# Reading a nanobody interface with PqqD

The starting design is a nanobody (VHH) modelled against coenzyme PQQ synthesis protein D (PqqD) from Actinomycetes.

Target sequence: MADIALSPFVTMIESEDGMVFLNQRTGRYWQLNGTGSEVVRLLLSGETVESAASRLQEKYPEASGQAVSDVRTLVRRLQAAKLLAR

Starting design: EVQLVESGGGLVQAGGSLRLFCAASGFTLSNYNVAWLRQAPGKRREWVAMIFDDGNTNYADSVKDRFTISRDNAKNTVSLQMNSLKPEDTAIYFCAALKASSGIFGESKSHWGQGTQVTVSS

Here is the predicted structure of the unmutated complex.
């Protein structure tokens, strides 16, 4: 998994309970809930998908069987929305 | 008809103040996060400030401690108080209403105003 970084034309606007992404080139916006925001913060800090998933599993043990898949899906959605550098 | 209209722009001397307003008609802002953005000539549109539907605020570093965003749901408006203005604050200022969502991830429905010019002379 390559390093995760925001696209240079994307602004991330944080709140306690989530995030908003603004694409400064297109004016389009995306929202991310509190759980997804925790994952993004971990990935942007340099954690791997697997490490971020392990932290989710610790916090939400009832959903632990899907954590790695859920994190990978989130990364793909952020990439498809052109919010990540890659 | 759904509209978002900015007002309050104008010419002001450096160090001065202006208050911008963003008024919605045809929908209610209470379920929306509202952002101010600006675009100087030849530059990309940049985010300035946001007020969330719960009242929390956040600001771009370049305007922090000088600008204050506030919401008046009874008047269906959001305002941007701009103090200690600098020539680099010269831009067209836009407000955008972004429908608040509790979903995991998704593109937000948005409404945009046409902008109001702010010019700060040195």
């Amino acid at each position: 998994m390559a390093d995760i970084a925001l696209s240079p034309f994307v602004t991330m606007i944080e709140s306690e309970d989530g995030m908003v992404f603004l694409n400064q080139r297109t004016g389009r916006y995306w929202q991310l809930n509190g759980t997804g925001s925790e994952v993004v913060r971990l990935l942007l800090s340099g954690e791997t998908v697997e490490s971020a998933a392990s932290r989710l599993q610790e916090k939400y043990p009832e959903a632990s069987g899907q954590a790695v898949s859920d994190v990978r899906t989130l990364v793909r959605r952020l990439q498809a929305a052109k919010l990540l550098a890659r | 008809e759904v509209q978002l209209v900015e007002s309050g722009g104008g010419l002001v001397q450096a160090g001065g103040s202006l208050r911008l307003f963003c008024a919605a008609s045809g929908f209610t802002l209470s379920n929306y996060n509202v952002a101010w953005l600006r675009q100087a000539p030849g530059k990309r549109r940049e985010w300035v400030a946001m007020i969330f539907d719960d009242g929390n605020t956040n600001y771009a570093d370049s305007v922090k401690d000088r600008f204050t965003i506030s919401r008046d749901n009874a008047k269906n408006t959001v305002s941007l108080q701009m103090n200690s203005l600098k020539p680099e604050d010269t831009a067209i200022y836009f407000c955008a209403a972004l429908k608040a969502s509790s979903g995991i991830f998704g593109e937000s429905k948005s409404h945009w105003g046409q902008g109001t010019q702010v010019t700060v002379s040195s």

Residues are numbered sequentially along each chain, without an antibody numbering scheme. The binder's CDR3 loop runs alongside a target strand, making backbone hydrogen bonds with target Y29, Q31 and N33. Binder F105 lies among side chains from that strand and a helix, and binder E107 forms a salt bridge with target R28. CDR2 and framework W47 cover the target's stretch from T11 to V20.

All structures and binding effects here are model predictions, and experiments might show something different. Each variant is compared with the running best, initially the starting design, and every replacement is in the binder.

## 1. K99A

Problem: What does K99A, in CDR3, do to predicted affinity?

Solution: It stays about the same, and the starting design remains the running best. Lysine and alanine both hydrogen-bond to target Q31 through the backbone, which suggests that the long, charged side chain adds little.

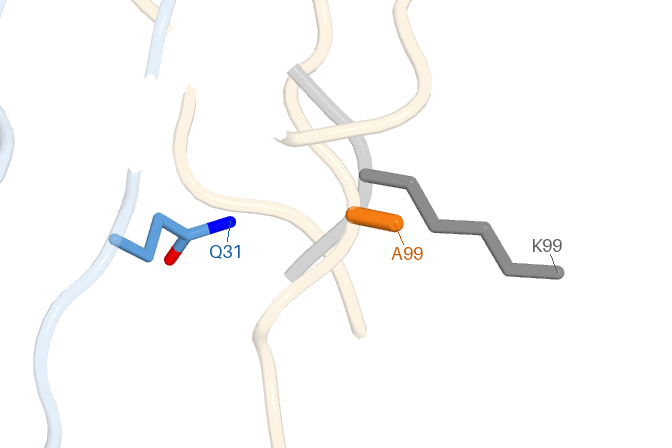
K99A beside target Q31, with the old side chain in gray, the new one in orange and the target in blue. Here and below, any dashes link polar atoms that lie close in one sampled model; the description keeps to bonds found in a majority of the models.

## 2. L98I, S101R, F105H, E107N

Problem: How does CDR3 fare with L98I, S101R, F105H and E107N together?

Solution: The variant comes out behind in the prediction and is set aside. It cannot be placed reliably, so its contacts are unknown. Histidine is more polar than F105, and asparagine lacks the charge that pairs E107 with target R28. Either could hurt, but no replacement is isolated.

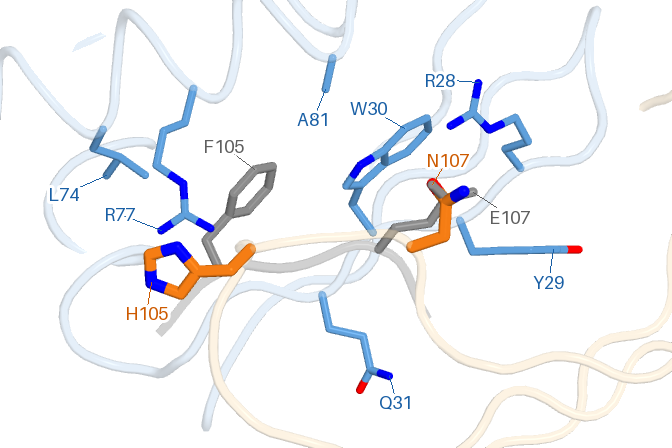
F105H and E107N laid onto the earlier design's pose, near target R28, W30, L74 and R77.

## 3. L98Q

Problem: What follows from L98Q alone?

Solution: Computed binding goes down sharply, so L98 stays. Leucine rests against the ring of target Y29, whereas the glutamine variant has no dependable placement. A polar amide is probably a poor substitute in this hydrophobic contact.

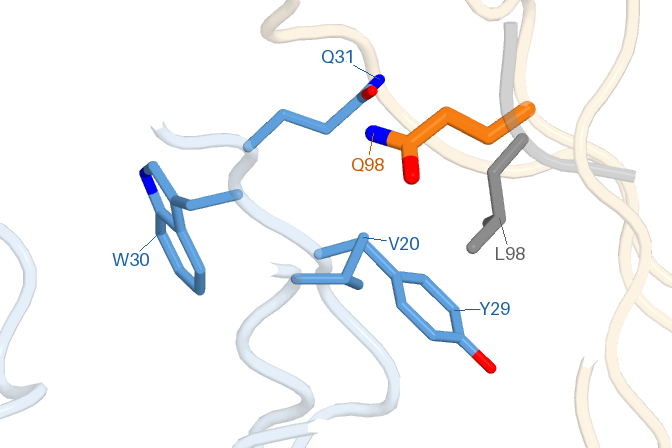
L98Q laid onto the earlier design's pose, with target V20, Y29, W30 and Q31.

## 4. N33Y

Problem: How does N33Y, in the binder's CDR1, compare?

Solution: Predicted affinity is essentially unchanged, and the replacement is not kept. Asparagine hydrogen-bonds to target Q31, while tyrosine lies against target V20 and Q31. The added packing may roughly repay the lost bond.

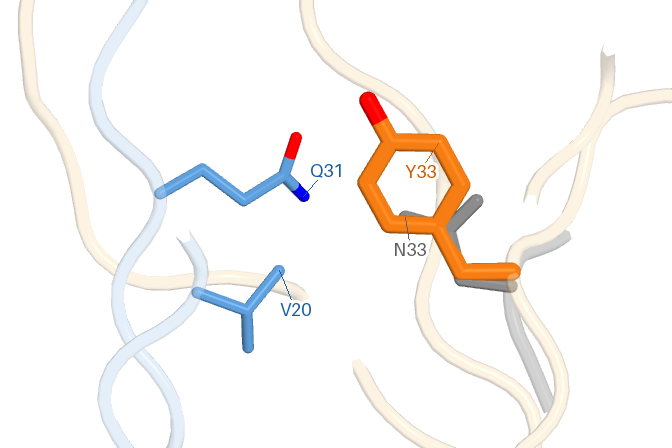
Binder N33Y with target V20 and Q31.

## 5. F52W

Problem: What happens when F52W enlarges an aromatic side chain in CDR2?

Solution: The variant comes out about level in the prediction, so F52 stays. Phenylalanine touches target S15, and tryptophan also reaches target G18, M19 and V20. A wider footprint need not raise predicted affinity.

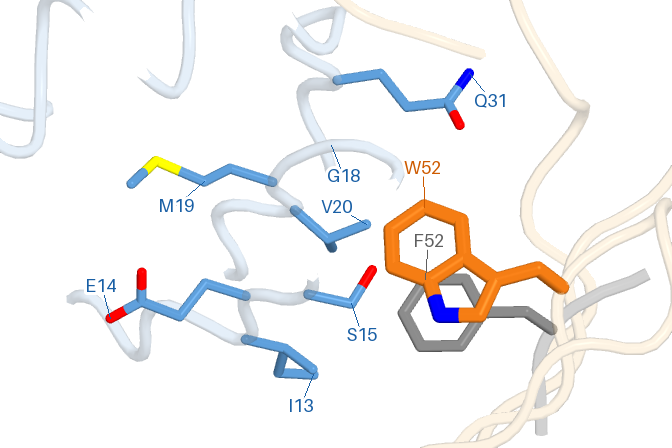
F52W with target residues including S15, G18, M19 and V20.

## 6. A100L, G103L, I104Y, S110E

Problem: What is the joint effect of A100L, G103L, I104Y and S110E in CDR3?

Solution: Predicted affinity is much lower, and the variant is dropped. In the running best, I104 rests on target N33 and shares a backbone hydrogen bond with it, while the other three positions only graze the target. Added bulk or the loss of a flexible glycine might distort the loop, but there is no trustworthy pose to show this.

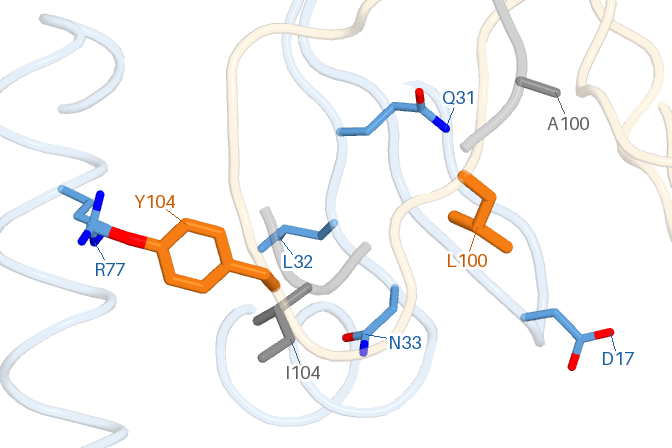
I104Y and A100L with target Q31, L32, N33 and R77.

## 7. N58Y, L98I, S101R, F105V

Problem: How does N58Y in CDR2 fare alongside L98I, S101R and F105V in CDR3?

Solution: Computed binding goes down, and the starting design stands. The variant's position on the target is uncertain. Valine may fill less of the F105 site, and tyrosine may forfeit the hydrogen bond from N58 to the backbone of target E14, but the four effects cannot be separated.

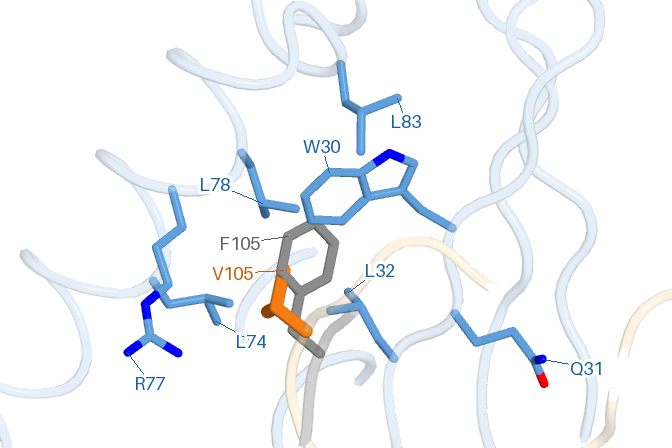
F105V among target W30, L32, L74, R77, L78 and L83.

## 8. N33F

Problem: Where does N33F, in the binder's CDR1, leave the design?

Solution: Computed binding holds about steady, and asparagine is retained. Like tyrosine, phenylalanine trades the hydrogen bond to target Q31 for packing against target V20 and Q31. Binder F52 also gains contact with target E14, with no clear net benefit.

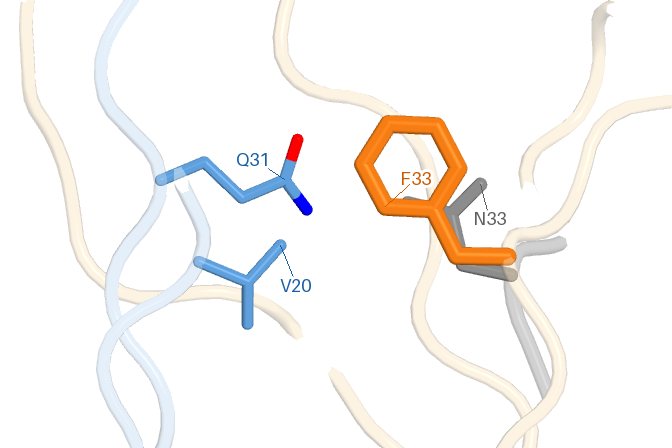
Binder N33F with target V20 and Q31.

## 9. S101L

Problem: What does S101L do in CDR3?

Solution: This variant comes out far ahead in the prediction and becomes the running best. Serine only brushes target Q31, whereas leucine settles against both Q31 and L32, plausibly covering surface that a small polar side chain leaves exposed. The framework may contribute too: binder R44 and R45 now engage target Q24, and binder W47 hydrogen-bonds to target T11.

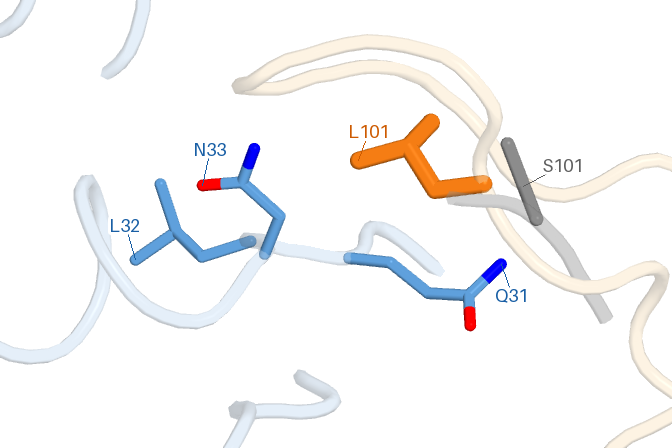
S101L with target Q31, L32 and N33.

## 10. A35L

Problem: With L101 in place, what comes of A35L in CDR1?

Solution: Predicted affinity is lower, so the variant is set aside. Alanine makes no lasting contact, while leucine reaches target I13 and Y29, and binder L98 gains target V20. However, binder R44 loses target Q24, and binder W47 loses its hydrogen bond to target T11 and its contact with target M12. The extra bulk may shift how the framework sits.

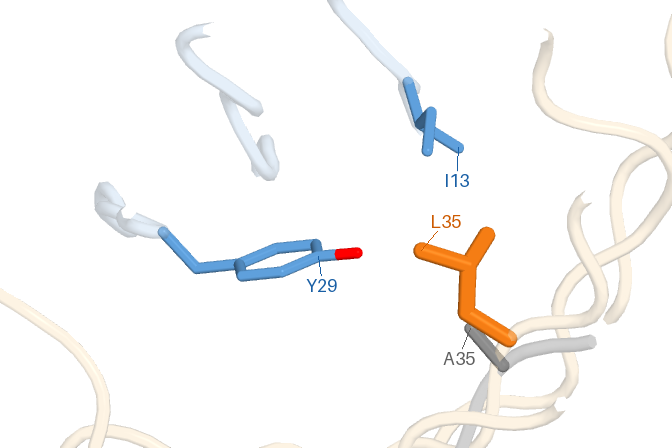
A35L with target I13 and Y29.

## 11. N33Y, N58I, I104Q, E107V

Problem: How do N33Y, N58I, I104Q and E107V, spread over all three CDRs, perform?

Solution: The combination falls far behind in the prediction and is not kept. No reliable binding geometry emerges. Isoleucine cannot make the side-chain hydrogen bond from N58 to target E14, nor valine the salt bridge from E107 to target R28. Both are plausible causes, though neither is tested alone.

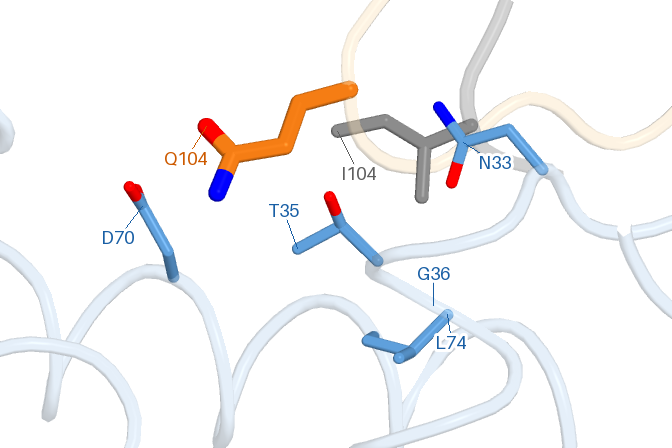
I104Q with target N33, T35, G36, D70 and L74.

## 12. F52W, D54S, F105W, S108G

Problem: What results from F52W and D54S in CDR2 with F105W and S108G in CDR3?

Solution: Computed binding drops steeply, leaving the running best unchanged. In CDR2, W52 spreads over more of the target and S54 hydrogen-bonds to target D17. In CDR3, W105 misses target L78, A81 and L83, all reached by phenylalanine. G108 keeps its backbone bond to target Y29 but loses serine's packing and its hydrogen bond to target Q31. The CDR3 losses may outweigh the CDR2 gains, although framework contacts shift as well.

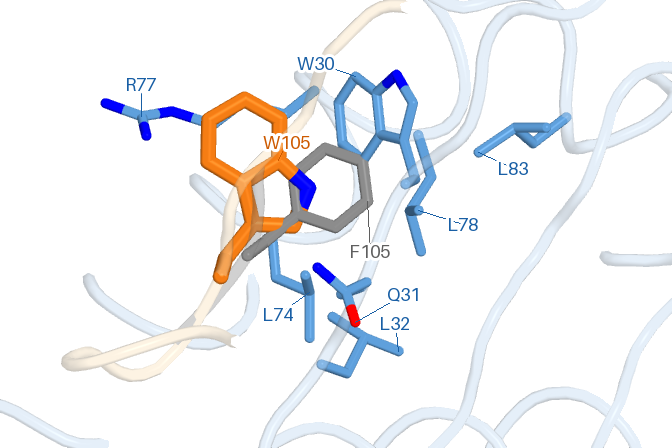
F105W among target W30, L32, L74, R77, L78 and L83.

## 13. A35L, D53Y, D54S, A100V

Problem: How do A35L, D53Y, D54S and A100V, spanning the three CDRs, compare?

Solution: Predicted affinity is higher, and all four replacements enter the running best. Binder D54 sits near the like charge of target D17, whereas S54 hydrogen-bonds to it. Y53 leans on the same residue, where D53 has no stable contact. L35 meets target Y29, and V100, like alanine, only skims target Q31.

Relief of charge repulsion is a reasonable explanation, but no single replacement can take the credit. A35L alone comes out behind in the prediction, as does the earlier combination containing D54S.

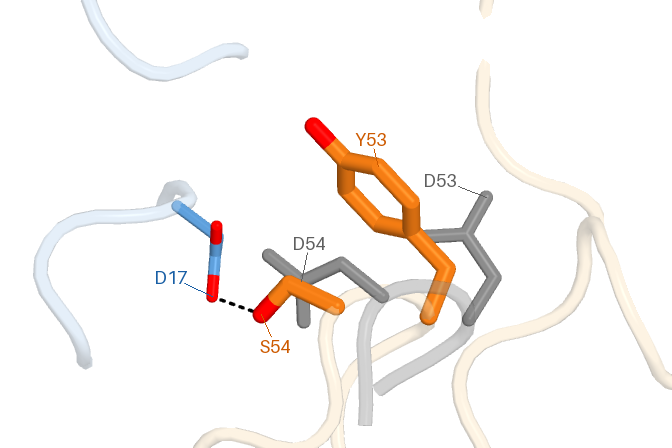
D54S and D53Y with target D17.

## 14. E107W

Problem: What is the effect of E107W in CDR3?

Solution: The variant comes out far behind in the prediction, so E107 stays. Both side chains lie against target R28 and W30, but only glutamate forms a salt bridge with the arginine. Since the packing survives, the lost charge pairing is the likely cause.

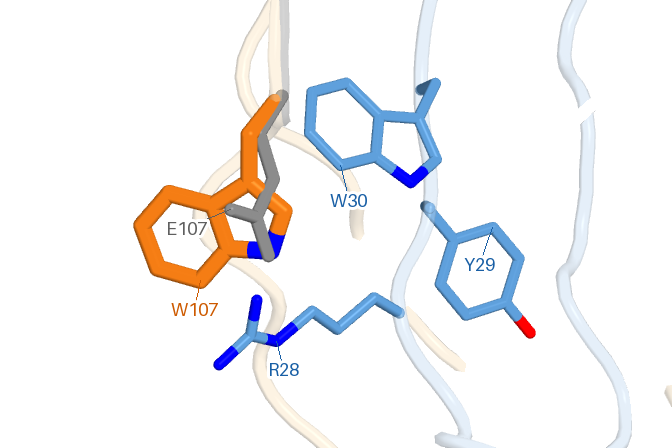
E107W with target R28, Y29 and W30.

## 15. G106Y

Problem: What is the effect of G106Y, one position earlier?

Solution: Computed binding goes up, making this the running best. Tyrosine preserves glycine's backbone hydrogen bond with target Q31 and adds packing against that residue. This seems to outweigh the contacts lost between binder L35 and target Y29 and between binder L101 and target Q31.

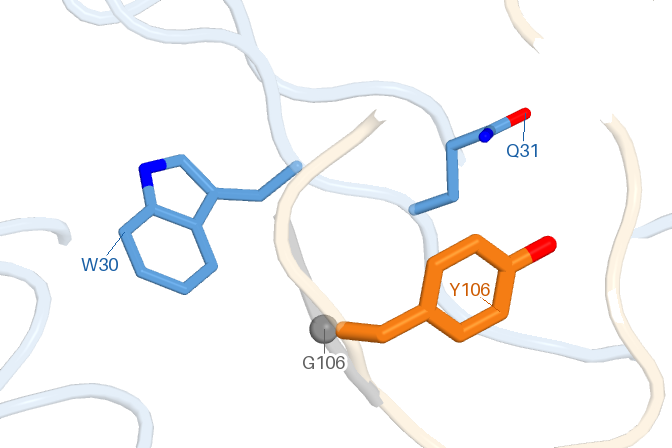
G106Y with target W30 and Q31.

## 16. Y106S

Problem: How does the same position respond to Y106S?

Solution: Predicted affinity is much lower, and Y106 is retained. Serine keeps the backbone bond with target Q31 but loses the packing there, and binder E107 no longer lies closely against target R28. With glycine also trailing tyrosine, the ring appears to supply something the backbone bond alone does not.

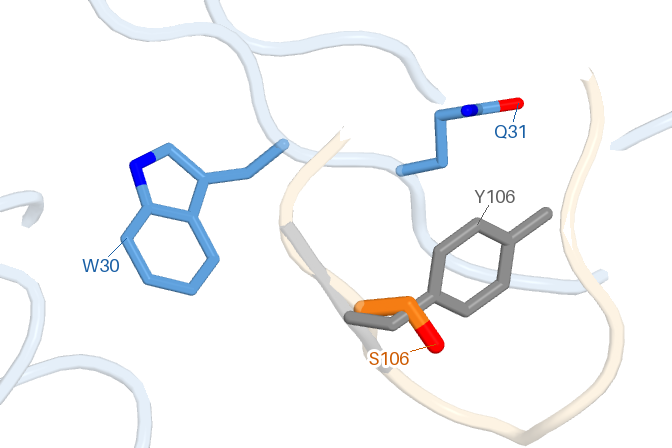
Y106S with target W30 and Q31.

## 17. N58Y, F105V, Y106G, K109L

Problem: What happens with N58Y in CDR2 plus F105V, Y106G and K109L in CDR3?

Solution: Computed binding goes down by a wide margin, and none is carried forward. V105 still touches target L32, L74 and R77 but loses W30, L78, A81 and L83, while G106 gives up packing against target Q31. Y58 exchanges a bond to target E14 for contacts with S15 and D17, and position 109 has no persistent contact either way. Shrinking two adjacent aromatic residues probably matters, though their shares are unknown.

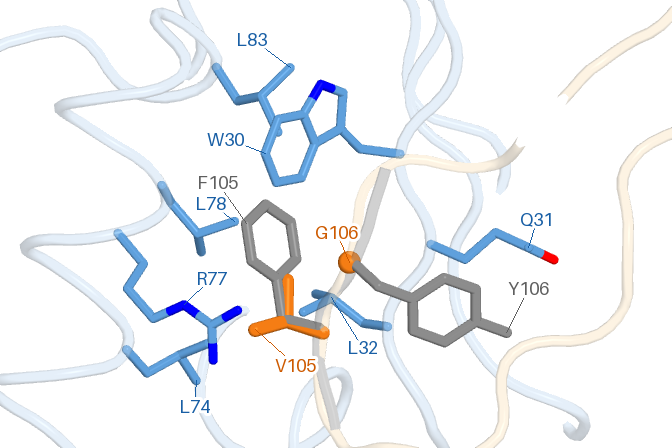
F105V and Y106G with target residues including W30, Q31, L32, L74 and R77.

## 18. F52Y

Problem: What does adding a hydroxyl through F52Y do in CDR2?

Solution: The variant comes out behind in the prediction, so F52 stays. Tyrosine hydrogen-bonds to the backbone of target I13 and G18 and still touches S15 and D17, but loses phenylalanine's packing against I13 and E14. The new bonds may not repay that loss and the cost of taking a hydroxyl out of water.

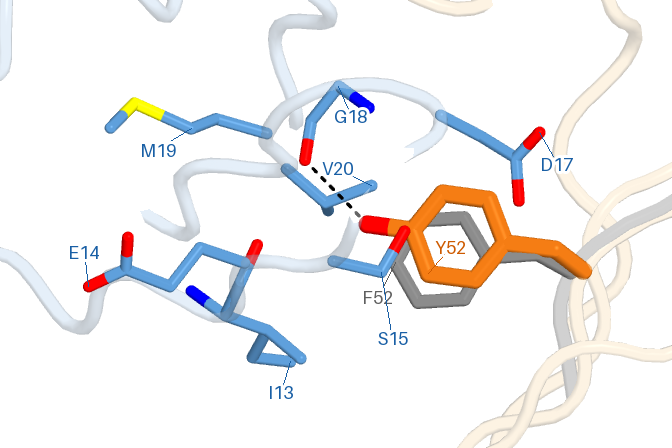
F52Y with target residues including I13, E14, S15, D17 and G18.

## The overall best design

The best design carries A35L, D53Y, D54S, A100V, S101L and G106Y, and its predicted affinity is far higher than the starting design's.

Final sequence: EVQLVESGGGLVQAGGSLRLFCAASGFTLSNYNVLWLRQAPGKRREWVAMIFYSGNTNYADSVKDRFTISRDNAKNTVSLQMNSLKPEDTAIYFCAALKVLSGIFYESKSHWGQGTQVTVSS

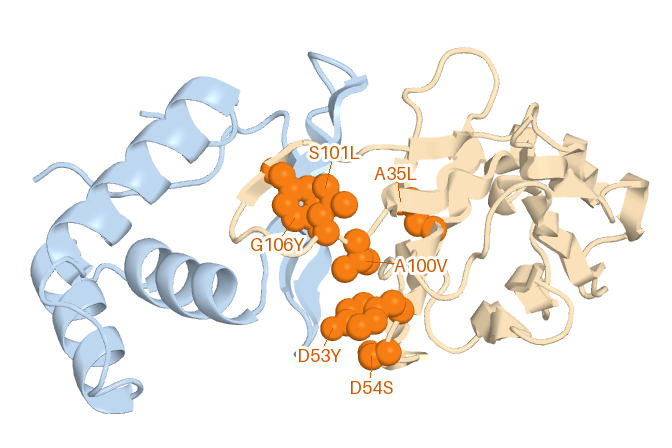
The whole final complex, with the target in pale blue, the binder in pale orange and side chains that differ from the start as orange spheres.

## What this target wants from a binder

The predictions favor a CDR3 that pairs its backbone with target Y29, Q31 and N33 and adds well-matched side chains. Single replacements support leucine at binder positions 98 and 101, tyrosine at 106 against target Q31, and glutamate at 107 opposite target R28. Binder F105, in the largely hydrophobic site around target W30, L74 and L78, and binder S108, bonded to target Q31, also look important, though they are changed only in combinations.

In CDR2, the predictions favor phenylalanine over tyrosine at 52, with tryptophan about level when tried alone. Uncharged Y53 and S54 appear to suit target D17, again on evidence from a combination. Binder position 33 tolerates aromatic rings, and 99 tolerates alanine.

The predictions argue against a polar amide at binder position 98, a small residue at 106 and loss of the negative charge at 107. More tentatively, they discourage replacing F105 or placing acidic side chains beside target D17. Extra bulk or extra hydrogen bonds do not guarantee higher predicted affinity, especially when existing contacts are lost in exchange.